Designing a minibinder against a Caldicellulosiruptor heavy metal transport protein

The target is a heavy metal transport/detoxification protein from Caldicellulosiruptor, or possibly one domain of it.

Target sequence: MTKKIYIKGMGSEHCAKIVENTLKSLDGVHSVKVDLKEKIATVELHKDVKDDEFVRAIDDAGYEVVRIE

Starting binder, 89 residues: SLKERIKIMKEMIKLFSRIRKNMTNFIKDLKRRAERGASGEEEDEEGVSPETVERVKPLFKKAFKFIDAILEDLEKELDELKKLLRELQ

Co-folded model of the target and the binder:
């Protein structure tokens, strides 16, 4: 199962690494790919993870989720 | 020396990265404590009001922004110094 997370505030490779590590730490996340140019983090899941968990984790890291698809 | 400047840059990057991580952990803990207070579980002085969290969050967002900018600049400077060192060898 794959979700695309649109994130505001990722301006650099450093920020993208923080977002990647943040999402990888969530239970149920198999892998994370961050597209810094498009501001999208793509997560592959091996169980259902509620959107609120992604929103909370990104907010805790200091960024903002625009939407999740 | 150039090697000494590189060493200092690496140490500064480590320091700011640790500060950034500690700030993340602090705000996560503050939010968790506020959830206890909101649920009516007032267990002692460790309870935090949701109002306190809302006051602190914008300050932490600004601090994250500053620290991330500092780290980005330090990493760029370190790369430039490493490149220069290779050219001098």
């Amino acid at each position: 199962m794959t979700k695309k997370i649109y994130i505001k505030g990722m301006g650099s490779e450093h920020c993208a690494k923080i977002v990647e590590n943040t999402l990888k730490s969530l239970d149920g996340v198999h892998s994370v790919k961050v597209d810094l140019k498009e501001k999208i983090a793509t997560v592959e899941l091996h169980k259902d993870v509620k959107d609120d968990e992604f929103v909370r984790a990104i907010d805790d890291a200091g960024y903002e989720v625009v939407r999740i698809e | 020396s150039l090697k000494e400047r590189i060493k200092i840059m690496k140490e500064m990057i480590k320091l700011f990265s640790r500060i950034r991580k500690n700030m993340t952990n602090f705000i996560k803990d503050l939010k968790r404590r506020a959830e206890r207070g909101a649920s009516g579980e007032e267990e002692d002085e460790e309870g935090v009001s949701p109002e306190t969290v809302e006051r602190v969050k914008p300050l932490f967002k600004k601090a994250f922004k500053f620290i991330d900018a500092i780290l980005e600049d330090l990493e760029k400077e370190l790369d430039e110094l490493k490149k220069l060192l290779r050219e001098l060898q």

The target's site is mostly helical. One stretch supplies Glu13, His14, Cys15, Lys17, Ile18, Asn21, Thr22 and Ser25, and another supplies Arg56, Ala57, Asp59, Asp60 and Ala61. Loops add Gly11, Ser12, Gly62 and Tyr63.

All structures here are computed, and effects on binding are judged from those models, not measured. Each mutant makes replacements in the best binder so far, called the incumbent.

1. We begin with K31E/D68R/L71Y, which reverses a charge on each of the binder's two helices and adds a ring to helix 2. The starting design has no reliable placement on the target, so the old residues have no assignable contacts. Were the binder to take on these replacements, the predicted result would be a loss of binding. The mutant cannot be placed either, which leaves the loss unexplained. The starting design stays.

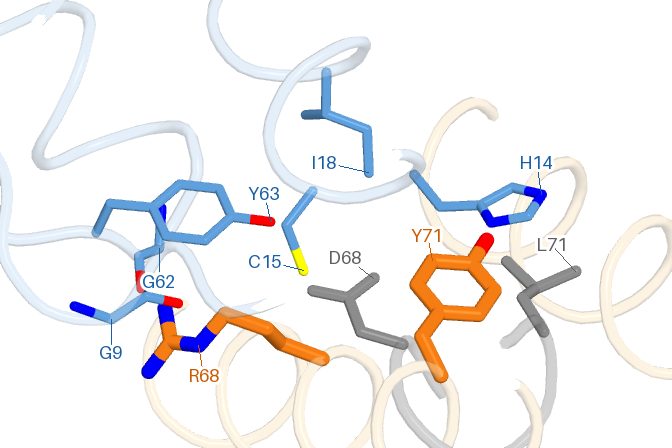
D68R and L71Y near target His14, Cys15 and Tyr63, with old side chains gray, new ones orange and target residues blue. The close-ups each come from a single predicted structure, whose polar contacts are dashed; the description keeps to bonds found in a majority of the models.

2. I13L/K31R makes two conservative replacements in helix 1, again with no known contacts to go on. If it is applied, binding is expected to go up, and the mutant becomes the incumbent. The binder now takes a definite position: its Leu13 lies against target His14, and its Arg31 forms a salt bridge with target Asp60 while touching the like-charged target Arg56. Arginine's reach and leucine's shape may anchor opposite ends of the site, though their contributions cannot be separated.

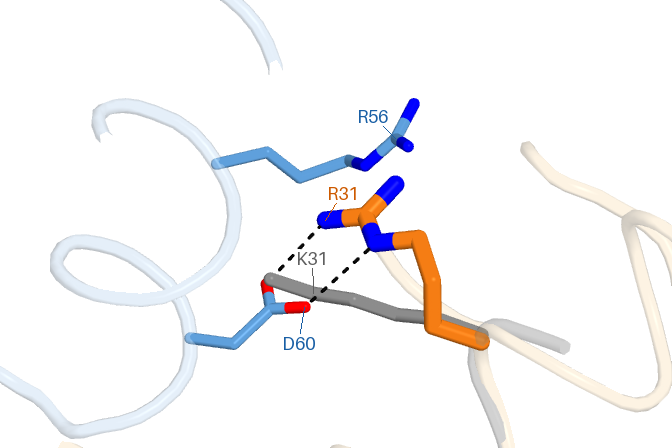
K31R beside target Arg56 and Asp60, with the two binders superimposed.

3. D68V/L71S/E75R alters helix 2. Binder Asp68 touches target Cys15 and hydrogen-bonds to target Tyr63, while binder Leu71 rests on target His14. Binder Glu75 hydrogen-bonds to that histidine and to the backbone of target Glu13 and His14. Carrying these replacements, the binder is predicted to bind less well than the incumbent, which stays. Its placement becomes uncertain, plausibly because valine and arginine cannot accept the hydrogen bonds that the acids did, and serine offers little packing surface.

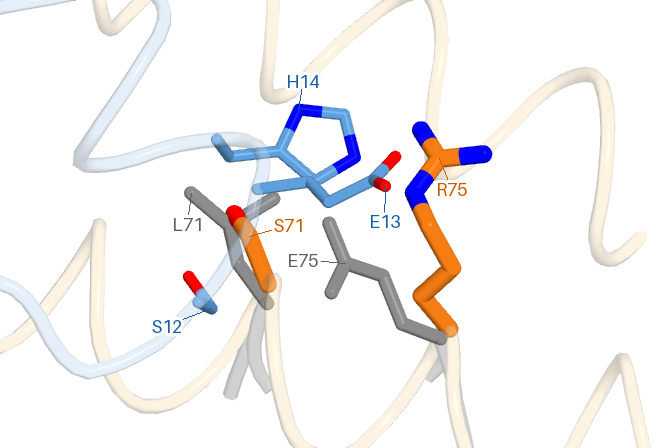
E75R and L71S near target Ser12, Glu13 and His14, with the two binders superimposed.

4. K21Q replaces a helix 1 lysine that has no consistent partner on the target. Were the binder to adopt it, the result would be an improvement in modelled binding, so it is carried forward. Binder Gln21 lies against target Ile18 and hydrogen-bonds to target Asn21. This lone replacement earns the credit, probably because a neutral amide pairs well with another amide and sits more comfortably than a charge beside isoleucine.

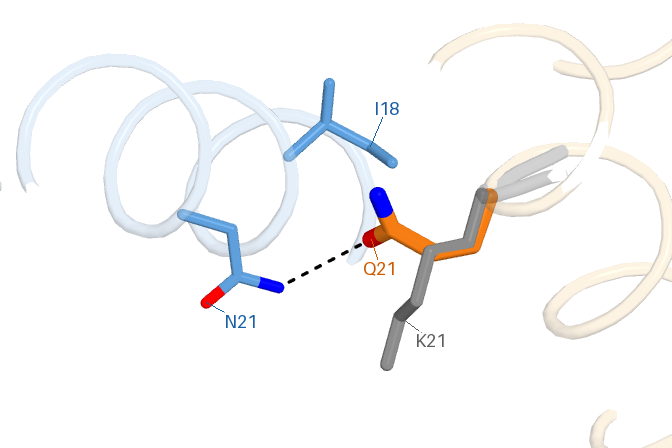
K21Q with target Ile18 and Asn21.

5. In K28L/D44S, the binder's old Lys28 only grazes target Ser25, and its loop residue Asp44 makes no lasting target contact. If the pair is applied, predicted binding goes up sharply, and both replacements are kept. Binder Leu28 settles against target Thr22, and binder Gln21 adds packing with target Asn21. The new Ser44 finds no partner. Leucine covering the threonine's methyl group is the likelier explanation, although it is not tested alone.

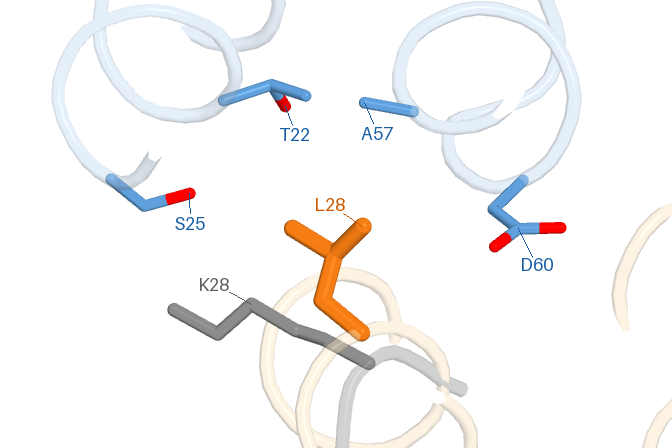
K28L among target Thr22, Ser25, Ala57 and Asp60.

6. L15F/L71F enlarges two binder leucines: Leu15, outside the interface, and Leu71, which touches target His14. With both phenylalanines, the binder is improved in computed binding and becomes the incumbent. Its Phe71 keeps the histidine contact, while its Phe15 stays outside. Binder Arg20 gains packing with target Tyr63, as does binder Asp68 with target Cys15 and Tyr63. A ring against the histidine may seat the binder better, but an indirect effect of Phe15 remains possible.

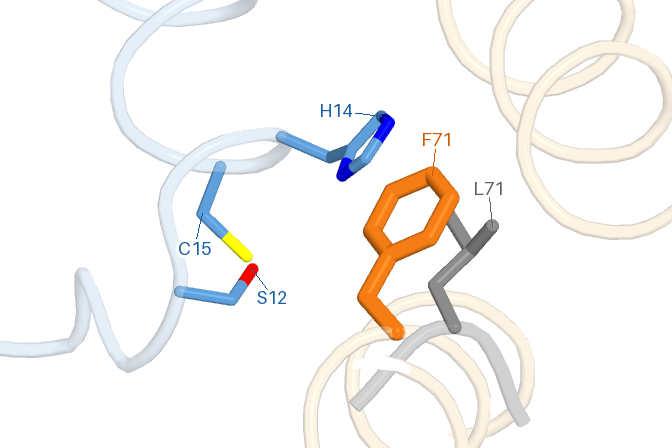
L71F with target Ser12, His14 and Cys15.

7. L13F/E35D/D68E changes three contacting residues. Binder Leu13 touches target His14, binder Glu35 forms a salt bridge with target Arg56, and binder Asp68 engages target Cys15 and Tyr63. Were the binder to take on all three, we would expect weaker binding, so none is kept. Its Phe13 and Asp35 retain their partners, but its Glu68 switches to a hydrogen bond with target His14. Elsewhere, contacts with target Gly11, Asp59 and Asp60 are lost, and a hydrogen bond to target Ser12 appears. The longer acid or the bulkier ring may shift the binder.

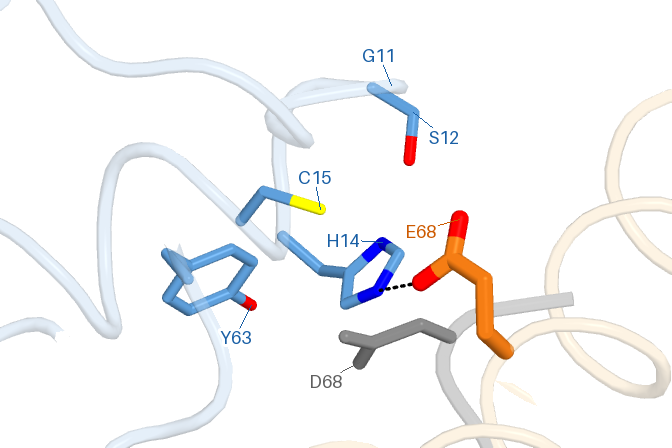
D68E near target Ser12, His14, Cys15 and Tyr63.

8. T24F/D68Y puts rings in place of binder Thr24, which touches target Ile18 and Ala61, and binder Asp68, the partner of target Cys15 and Tyr63. If it is applied, modelled binding falls steeply, and the incumbent stands. No dependable arrangement of the complex remains. Both old side chains are short and already reach the target, so one or both positions probably lack room for a ring.

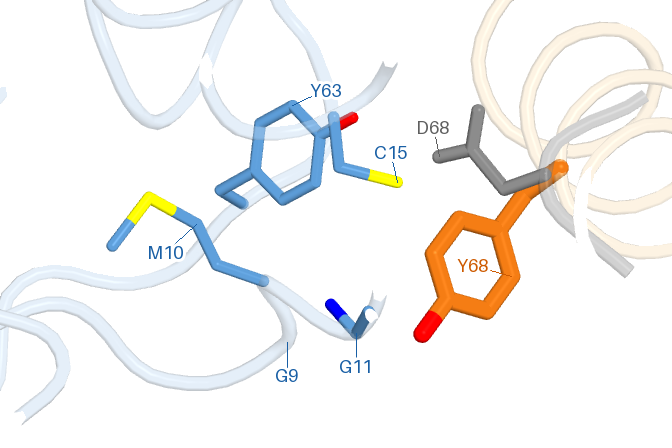
D68Y near target Met10, Gly11, Cys15 and Tyr63.

9. I27K/E35Y/F71H replaces the binder's Ile27, Glu35 and Phe71, which meet the target's Asp60, Arg56 and His14 respectively. Carrying this set, the binder is greatly impaired in predicted binding, and the incumbent is retained. The mutant cannot be positioned with confidence, even though a lysine near an aspartate looks attractive. Removing the salt bridge to target Arg56 and making two hydrophobic contacts polar could each contribute.

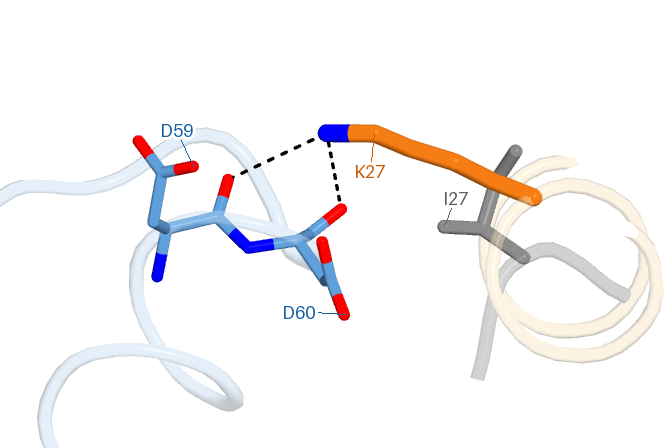
I27K beside target Asp59 and Asp60.

10. S17F/I27V/E35D lies along helix 1. Binder Ser17 hydrogen-bonds to target His14, binder Ile27 touches target Asp60, and binder Glu35 pairs with target Arg56. Were the binder to accept these replacements, the computed result would be stronger binding, and all three go forward. Its Val27 and Asp35 preserve the old contacts, while its Phe17 spreads across target His14, Lys17 and Ile18. That broader packing plausibly outweighs the lost hydrogen bond, though the shorter side chains may also help.

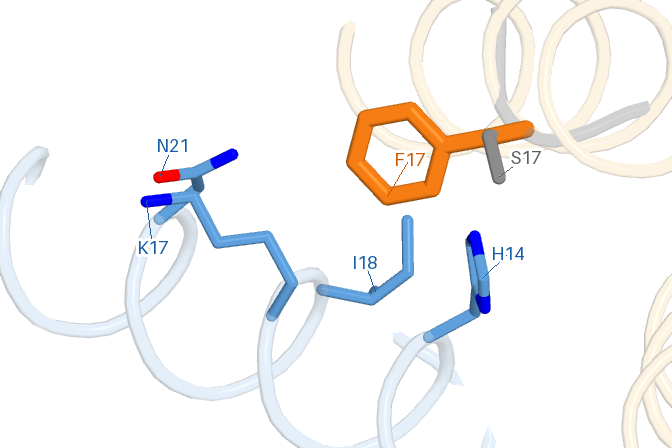
S17F with target His14, Lys17, Ile18 and Asn21.

11. L2I/E72V replaces binder Leu2, which has no steady partner on the target, and binder Glu72, which rests against target Gly11. If it is applied, binding is predicted to stay about flat, and the incumbent remains. Binder Ile2 makes no contact, Val72 still meets the glycine, and binder Glu75 gains a hydrogen bond to target Ser12. The glycine contact apparently needs no charge.

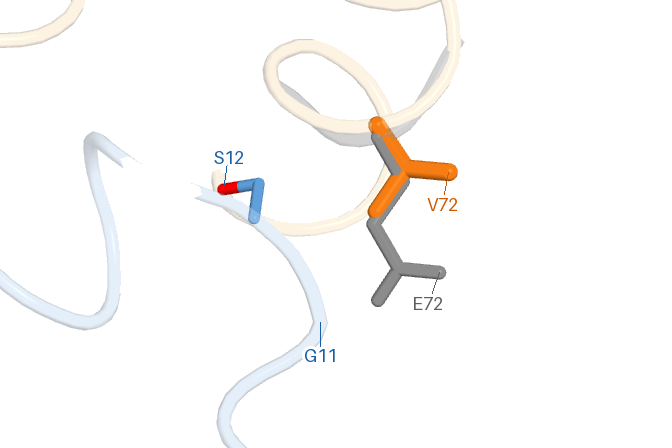
E72V beside target Gly11 and Ser12.

12. G37A/S39R changes binder Gly37 and Ser39, late in helix 1, neither of which engages the target. Carrying the pair, the binder is essentially unchanged in modelled binding, so neither is kept. The new residues also lack target contacts, which likely explains why an added methyl group and positive charge matter so little.

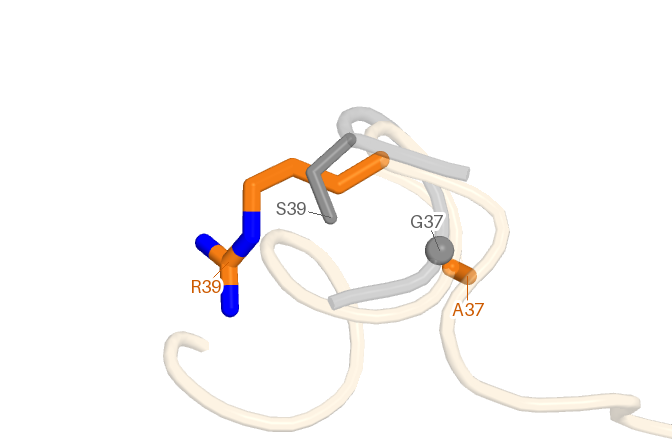
G37A and S39R, with no target residue close enough to draw.

13. F16Y/N22A adds a hydroxyl to binder Phe16 and trims binder Asn22, both outside the interface on helix 1. Were the binder to take them on, we would expect no appreciable change in binding, and the incumbent stays. Neither new side chain engages the target. Although their sequence neighbours make contacts, the turn of the helix presumably points these two elsewhere.

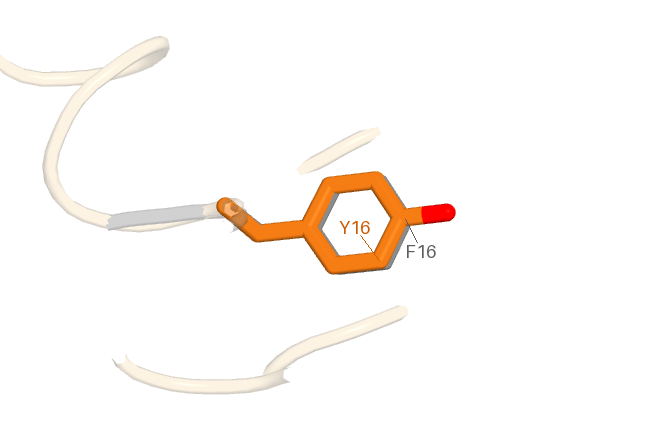
F16Y, with no target residue close enough to draw.

14. L13H exchanges binder Leu13, which lies against target His14, for a polar ring. If it is applied, predicted binding drops a long way, and leucine is retained. Binder His13 only brushes the target histidine. On the other helix, binder Asp68 loses packing with target Tyr63, and binder Glu75 with target Ser12 and Glu13. One replacement causes all this, suggesting that hydrophobic packing here helps seat both helices.

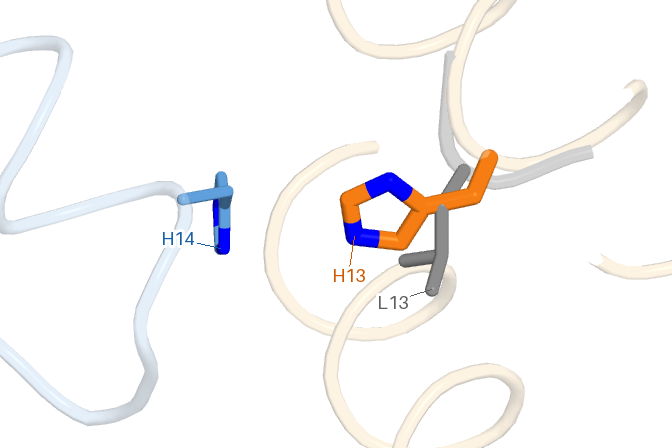
L13H beside target His14.

15. F71N/E75Q replaces binder Phe71, which touches target His14, and binder Glu75, which lies along target Ser12 to His14 and hydrogen-bonds to the backbone there. Carrying both amides, the binder is weaker than the incumbent in computed binding and is set aside. Its Asn71 still touches the histidine, but its Gln75 scarcely does and loses the hydrogen bonds. Binder Asp68 loses packing with target Tyr63, while binder Lys61 gains a contact with target Gly62. A carboxylate probably suits the exposed backbone NH groups at the start of a target helix, though losing the ring may also matter.

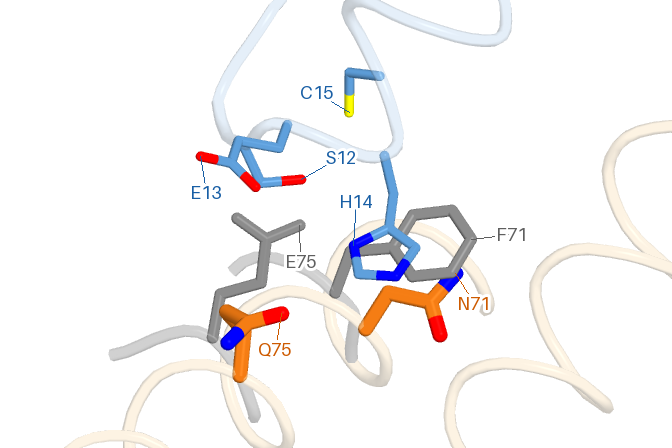
E75Q and F71N with target Ser12, Glu13, His14 and Cys15.

16. In L2I/T24V/I70V, binder Thr24 touches target Ile18 and Ala61, whereas binder Leu2 and Ile70 are outside the interface. Were the binder to adopt the set, predicted binding would be much the same, so the incumbent stands. Its Val24 keeps only the alanine contact, and the other two residues gain none. Valine is close to threonine in size, which may count for more here than the hydroxyl.

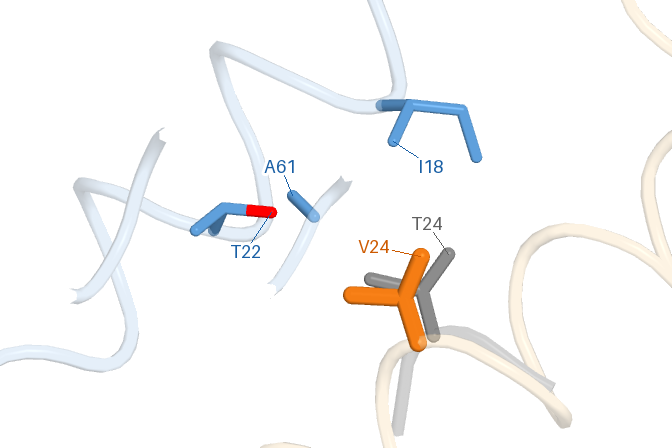
T24V among target Ile18, Thr22 and Ala61.

17. K62G/I70V shortens binder Lys62 and Ile70, helix 2 residues without steady target contacts. If it is applied, modelled binding stays roughly level, and the incumbent is kept. Neither new residue engages the target, but neighbouring binder Lys61 loses its salt bridge, hydrogen bond and packing with target Asp59. That pairing therefore seems to contribute little.

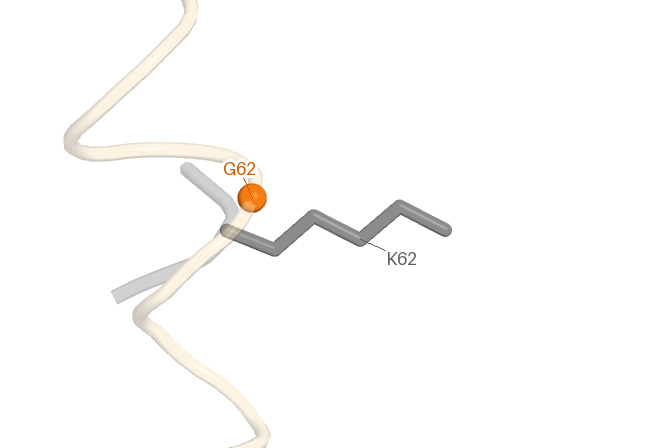
K62G, with no target residue close enough to draw.

The best design overall is mutant 10, which carries I13L/L15F/S17F/K21Q/I27V/K28L/K31R/E35D/D44S/L71F relative to the start. Its predicted binding is far better than the starting design's, and its interface is modelled with confidence.

Final sequence: SLKERIKIMKEMLKFFFRIRQNMTNFVLDLRRRADRGASGEEESEEGVSPETVERVKPLFKKAFKFIDAIFEDLEKELDELKKLLRELQ

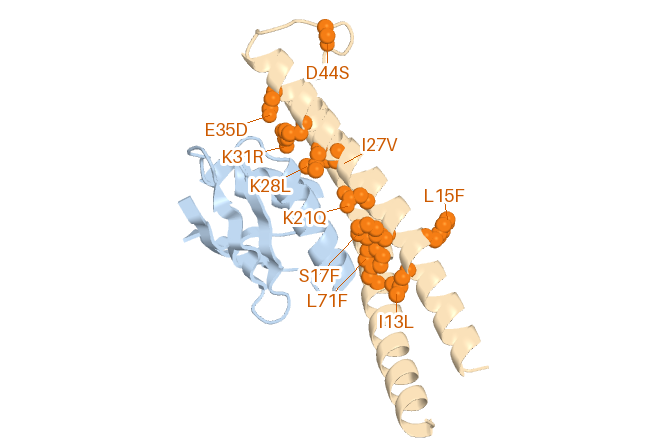
The whole final complex, with the target pale blue, the binder pale orange and side chains that differ from the start as orange spheres.

The predictions favor a binder that surrounds target His14 with hydrophobic side chains, here Leu13, Phe17 and Phe71. Further along helix 1, they favor the amide of Gln21 for target Asn21, a compact residue at position 24 for target Ala61, and aliphatic residues at 27 and 28 for target Asp60 and Thr22. Only binder positions 13 and 21 are tested singly, so the other preferences are less certain.

Charged groups complete the modelled interface. Binder Glu75 caps the target helix at Glu13 and His14, and binder Asp68 and Arg20 hydrogen-bond to target Tyr63. Binder Arg31 and Lys57 pair with target Asp60, while either acid at binder position 35 can pair with target Arg56.

The predictions argue against histidine at binder position 13 and, more tentatively, against polar residues at 71, a large ring at 24, and giving up Asp68 or Glu75. Mutants that change only residues outside the interface offer no predicted gain.